Substitutions in a minibinder against a halobacterial blue copper protein

The target is a blue (type 1) copper domain-containing protein from Halobacteria.

Target sequence: MTDQPRTSRRTALKLTGSALTATALAGCTGSLPGSGESKQKSSSKNKQKGKEIRLGAKQSGWQGGAPKSIKGKKNPTLTLQPGQKYTLTWESLDGKEHELYIVNKKDNPIVKSEDAEEKGKTVSTTFTASKKMVQYYCEYHPQSMRGNIKLQQK

Starting binder sequence: GQEEKMMLIMKNYKEIMMLLKELEGTNFDPELKNKRLNHSKKSMMTVKDLYISMMKEKDSDQRDMYLKMMIMLQKKIIMKIQKFMIKQEAKMNQ

In silico complex, binder last:
Amino acid sequence: MTDQPRTSRRTALKLTGSALTATALAGCTGSLPGSGESKQKSSSKNKQKGKEIRLGAKQSGWQGGAPKSIKGKKNPTLTLQPGQKYTLTWESLDGKEHELYIVNKKDNPIVKSEDAEEKGKTVSTTFTASKKMVQYYCEYHPQSMRGNIKLQQK
Amino acid sequence: GQEEKMMLIMKNYKEIMMLLKELEGTNFDPELKNKRLNHSKKSMMTVKDLYISMMKEKDSDQRDMYLKMMIMLQKKIIMKIQKFMIKQEAKMNQ
Repeated sequence: MTDQPRTSRRTALKLTGSALTATALAGCTGSLPGSGESKQKSSSKNKQKGKEIRLGAKQSGWQGGAPKSIKGKKNPTLTLQPGQKYTLTWESLDGKEHELYIVNKKDNPIVKSEDAEEKGKTVSTTFTASKKMVQYYCEYHPQSMRGNIKLQQK
Repeated sequence: GQEEKMMLIMKNYKEIMMLLKELEGTNFDPELKNKRLNHSKKSMMTVKDLYISMMKEKDSDQRDMYLKMMIMLQKKIIMKIQKFMIKQEAKMNQ
């Protein structure tokens, strides 16, 4: 009598060939509802949809690229306006695995980017800022690649 | 609670080690295989760093956050290895 039937793991590995690969795309669509003006402007250039944020992704930390207020800063605080639409683009600078999450104060993801593992690849995510957003971080490097979100009030 | 999360972390660790051993023994393209192995091993080092950070942390809520981060990363590692192996097996079977 074997205490650990290894067939369950190998069987699950062989049986998972069809459905499990879809998880890499999860989250991005669910975090972008209600971008009303972005829907009207989806046929036009990204500048018409919302403000740009650009970051570089390194295992040592997110690198600020745009706007100018965060350029050159490591893990910069992003100042966002609730209700404002943003397009966040990050570029892999080191070829490590990266995936950007924006989370609430319980660390639950609100926005998830797609991942990338090739140097030079860019990933973009459009979202509407909300009062629930408190931090952003890399799924693969959640301590070294974590920055704060400051919400603009009054 | 936290004990349940630690049990899941140990289960996931064993599963990852089994998947890595299986992947090492395949005849897949060596360059692609080694890249997947290296990425997974580095991510396991991150899990280890999170564990060490958790062990040094006095605050119960912060310890729980570390446990959650470890579990999320382990699940991602498992998924990436499984996806890679399925893709490579499909390529060989054309």

Every gain, loss and unchanged result here, like every structure, is computed rather than measured.

1. K76R gives a predicted loss against the starting design, our initial reference. On binder helix 3, K76 forms a salt bridge with target E99 and lies against E139 and Y140. Arginine keeps the charge, yet the candidate cannot be placed reliably on the target. Its broader guanidinium group may fit less well than the lysine amine.

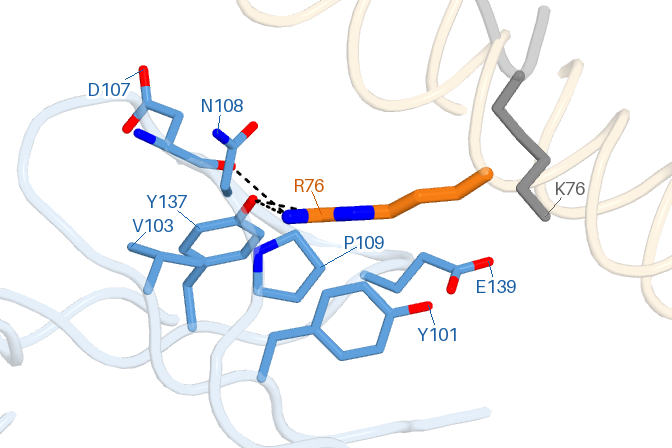
K76R is shown with the old side chain in gray, the new one in orange and target residues, including Y101, Y137 and E139, in blue. The close-ups each come from a single predicted structure, whose polar contacts are dashed; only those that persist from model to model count as bonds in the text.

2. M65N+K83W comes out behind in the prediction. Both sites are on helix 3, where M65 rests against target D107 and K83 has no regular partner. With no dependable binding mode to inspect, the loss cannot be assigned to either substitution.

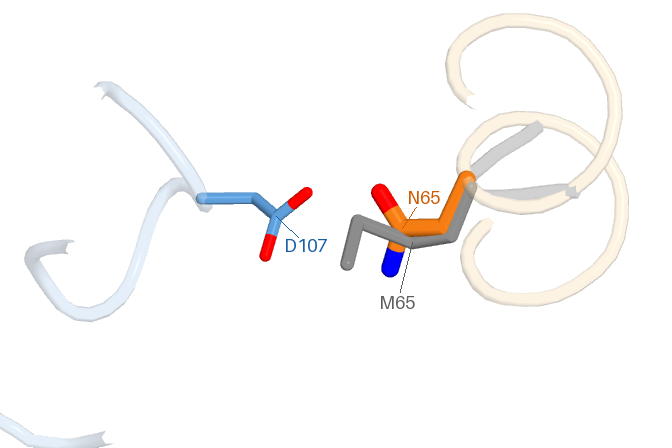
M65N is shown beside target D107.

3. S53L, on helix 2, is a predicted loss. The serine hydroxyl hydrogen-bonds to target Q143, which a leucine side chain cannot do. That missing bond or the extra bulk could be responsible, though the candidate's placement is too uncertain to tell.

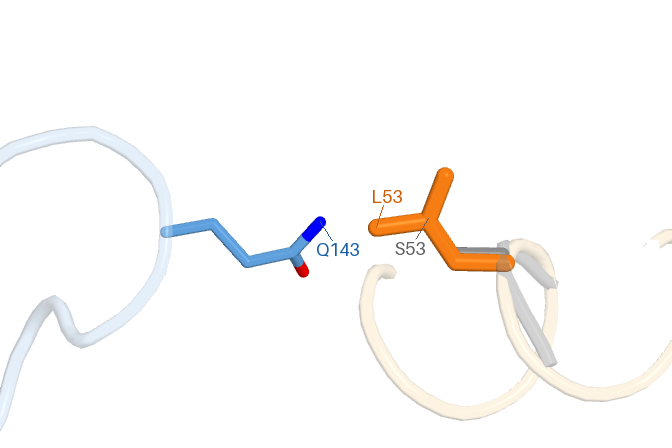
S53L is shown beside target Q143.

4. With M18Q+K76R, the candidate falls behind in the prediction. Binder M18, on helix 1, has no consistent contact with the target, and again no convincing complex emerges. K76R did the same alone, so this says little about M18Q.

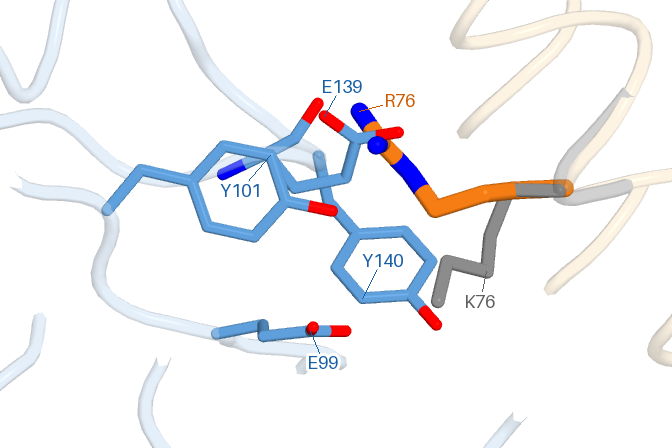
K76R is shown among target E99, Y101, E139 and Y140.

5. K42E brings a large predicted gain. The lysine on helix 2 holds a positive charge close to target K96, whereas glutamate lies against K96 and forms a salt bridge with it. Turning repulsion into attraction is the likely explanation. The binder also shifts, and its K76 picks up a salt bridge to target E139. This candidate becomes the reference.

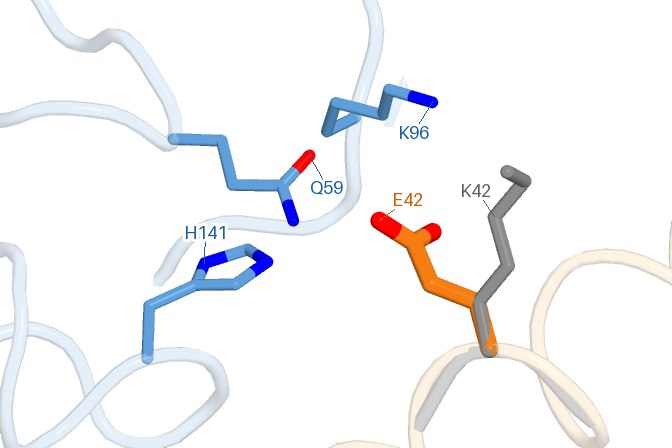
K42E is shown with target Q59, K96 and H141.

6. K80Q comes out behind the new reference in the prediction. From helix 3, K80 makes salt bridges to target E97, D115 and E117. Glutamine hydrogen-bonds to target D115 and Y140 in a shifted complex, but neutral hydrogen bonds seem a poor replacement for a positive charge in such an acidic cluster.

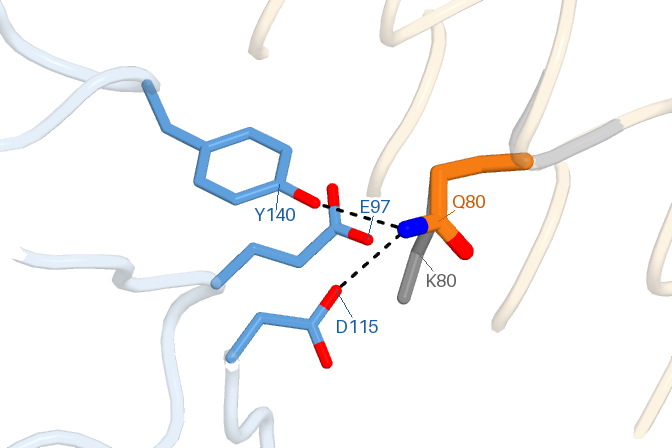
K80Q is shown with target E97, D115 and Y140.

7. For E42N+K76F, the predicted loss is large. N42 only grazes target K96, and F76 keeps contact with target E139 while giving up the lysine's salt bridges and its packing against Y140. The binder moves, and its M72 leaves target Y101. Both substitutions remove charge pairing, so either could contribute.

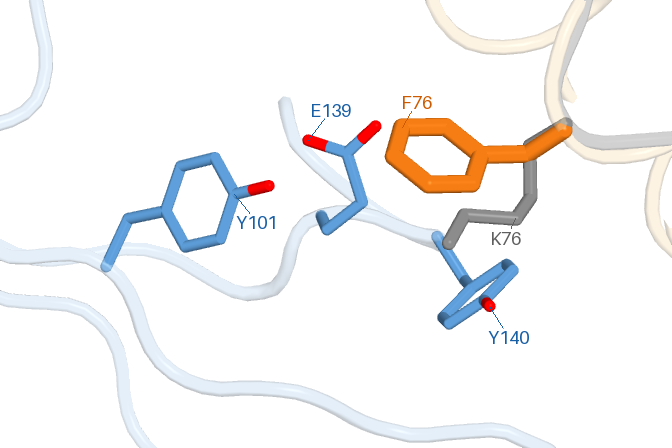
K76F is shown with target Y101, E139 and Y140.

8. K83H leaves the prediction essentially level, and the reference stays. Binder K83 only brushes target R6, and histidine finds no lasting partner. Although the binder shifts, this side chain appears to contribute little.

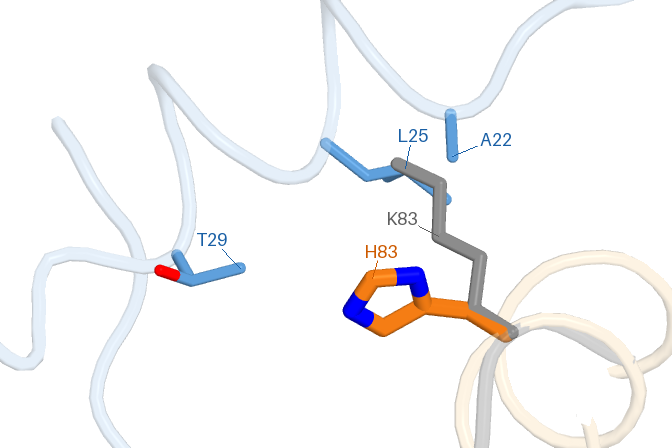
K83H is shown with target A22, L25 and T29.

9. H39K+L73Y comes out far behind in the prediction. H39, on helix 2, sits against target E97 and E117; lysine loses the E97 contact and hydrogen-bonds to the backbone of G95 and E117. On helix 3, tyrosine retains the leucine's packing against target Y140 and adds a hydrogen bond to its backbone. These bonds belong to a different binding arrangement, however, and the contacts alone do not explain the loss.

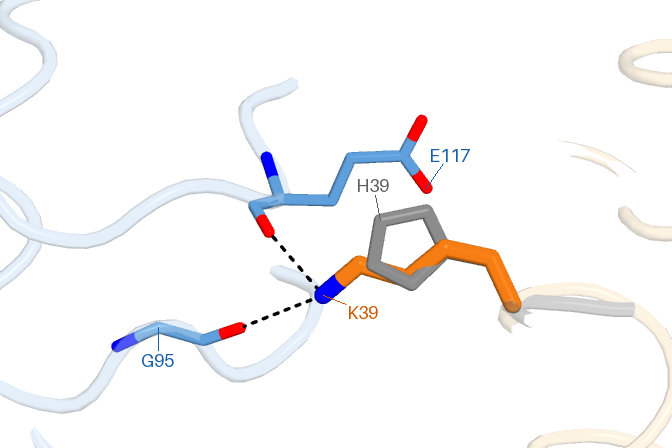
H39K is shown with target G95 and E117.

10. G1S makes no appreciable predicted difference and is not kept. Neither glycine nor serine at the binder's N-terminus stays in contact with the target, which fits a neutral result.

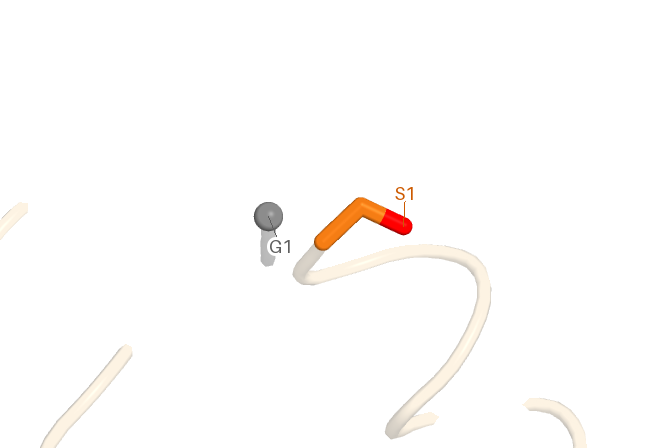
G1S is shown with no target residue near enough to draw.

11. H39K+K76N produces a large predicted loss. This time K39 lies against target E97 and E117, as histidine does. The short, neutral N76 still touches target E139 but loses the salt bridges to E99 and E139 and the contact with Y140. The binder shifts, bringing its L73 against E139. Position 76 is a plausible source of the loss, but H39K is never tested alone and may share in it.

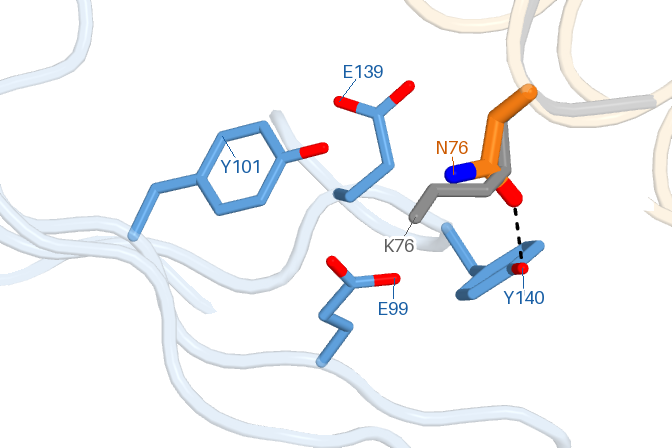
K76N is shown among target E99, Y101, E139 and Y140.

12. The prediction puts Y66W+K76W far behind. Y66, on helix 3, only skims target Q143, while K76 is closely engaged with target E99, E139 and Y140. A bulky, uncharged indole probably suits that acidic site badly, but there is no trustworthy model of this complex, and the two effects cannot be separated.

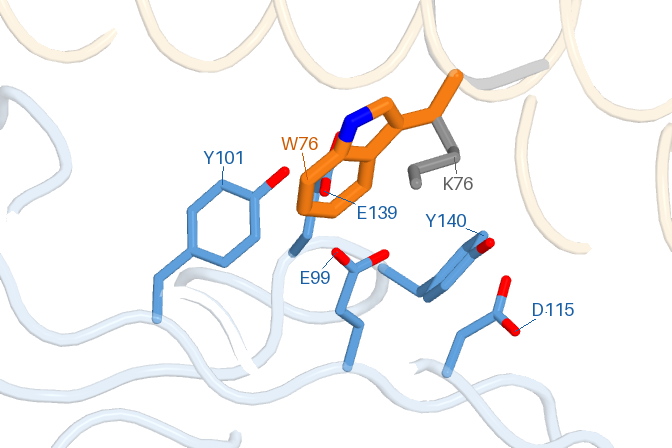
K76W is shown among target E99, Y101, D115, E139 and Y140.

13. M65I+Q82M comes out ahead in the prediction. Isoleucine preserves the contact with target D107. Further along helix 3, Q82 has no steady partner, whereas methionine reaches L13 on a target helix, a sensible hydrophobic pairing. As the binder shifts, its E22 forms a salt bridge with target R10, and its M72 and the backbone of L73 engage target E139, while K76 loses its salt bridge to E139. The L13 contact may explain the gain, although neither substitution is isolated. Both carry forward into the new reference.

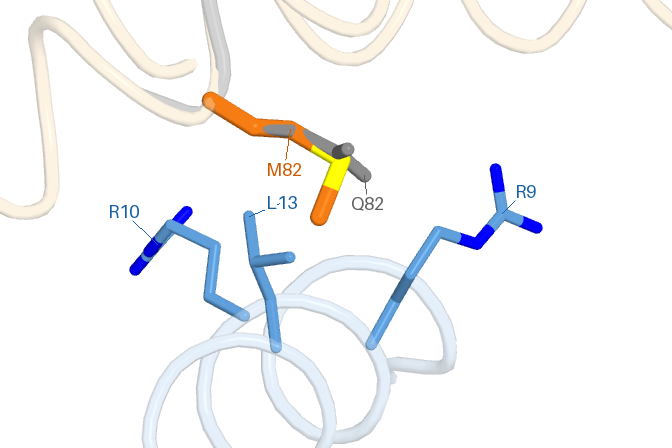
Q82M is shown with target R9, R10 and L13.

14. R36H+I86F leads to a large predicted loss. R36, on helix 2, forms salt bridges with target E97 and E117, and the shorter, mostly neutral histidine holds neither. On helix 3, I86 rests against target K14, which phenylalanine scarcely touches. Binder M72 and L73 also lose their contacts with target E139. The missing salt bridges look costly, but poorer packing could matter too.

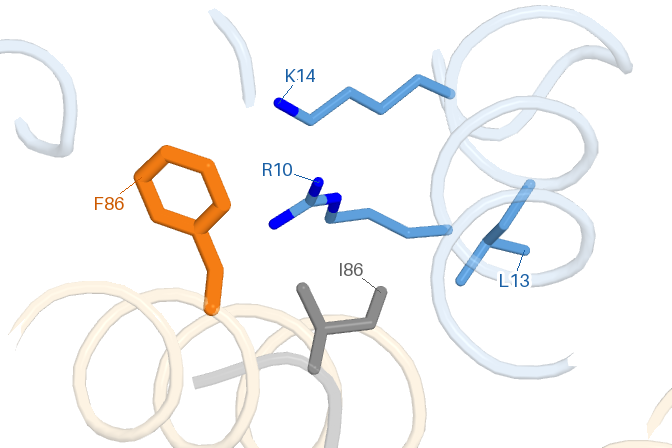
I86F is shown with target R10, L13 and K14.

15. L73F ends up behind in the prediction. Leucine lies against target Y140, with its backbone hydrogen-bonded to E139. Phenylalanine touches both, but that bond disappears, as does the contact between binder M72 and E139. New interactions join binder K35, T46 and K76 to target E118, Y140 and E139, respectively, so the contacts give no clear reason for the loss.

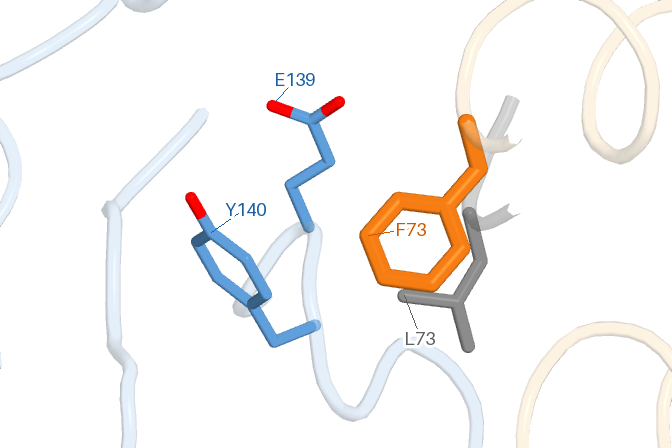
L73F is shown with target E139 and Y140.

16. K80S gives a large predicted loss. Serine offers a hydrogen bond to target Y140 in place of the salt bridges to E97, D115 and E117. Together with K80Q, this suggests that the site needs a positive charge on a long side chain, and that polarity alone is insufficient.

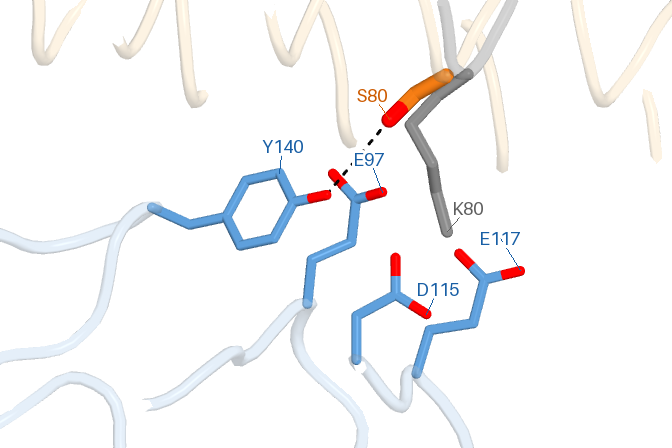
K80S is shown with target E97, D115, E117 and Y140.

The best design overall is candidate 13, which carries K42E+M65I+Q82M and comes out far ahead of the start in the prediction, with a confidently modelled interface.

Final binder sequence: GQEEKMMLIMKNYKEIMMLLKELEGTNFDPELKNKRLNHSKESMMTVKDLYISMMKEKDSDQRDIYLKMMIMLQKKIIMKIMKFMIKQEAKMNQ

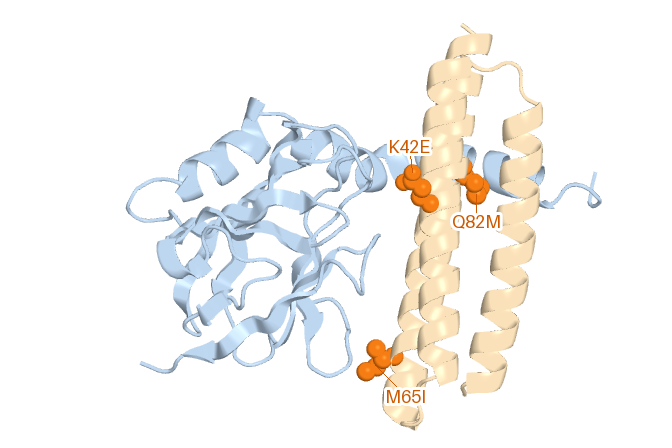
The whole final complex is shown with the target in pale blue, the binder in pale orange and the side chains changed by K42E+M65I+Q82M as orange spheres.

Against this target, the predictions chiefly favor matched charges along binder helices 2 and 3. Single substitutions support glutamate at 42 opposite target K96, lysine at 80 among target E97, D115 and E117, and lysine at 76 beside target E99, where even arginine falls behind. Keeping R36 and H39 near target E97 also looks favorable, though that evidence comes from paired substitutions.

Around those charges, the predictions favor a small hydrogen-bonding serine at 53 for target Q143 and leucine at 73 against target Y140. In the final model, nonpolar L50 and M69 cover target P142, and M72 meets Y101, although these positions are never varied. I65 and M82 are favored as a pair. M82 joins binder E22, M85, I86 and E89 against the target helix bearing R10, L13 and K14, with the glutamates supplying salt bridges and the others packing.

The predictions argue against a positive charge facing target K96, neutral replacements for binder K76 or K80, and larger side chains at 53 and 73. Extra hydrogen bonds are no assurance of a predicted gain, particularly when they replace salt bridges or come with a different binding arrangement.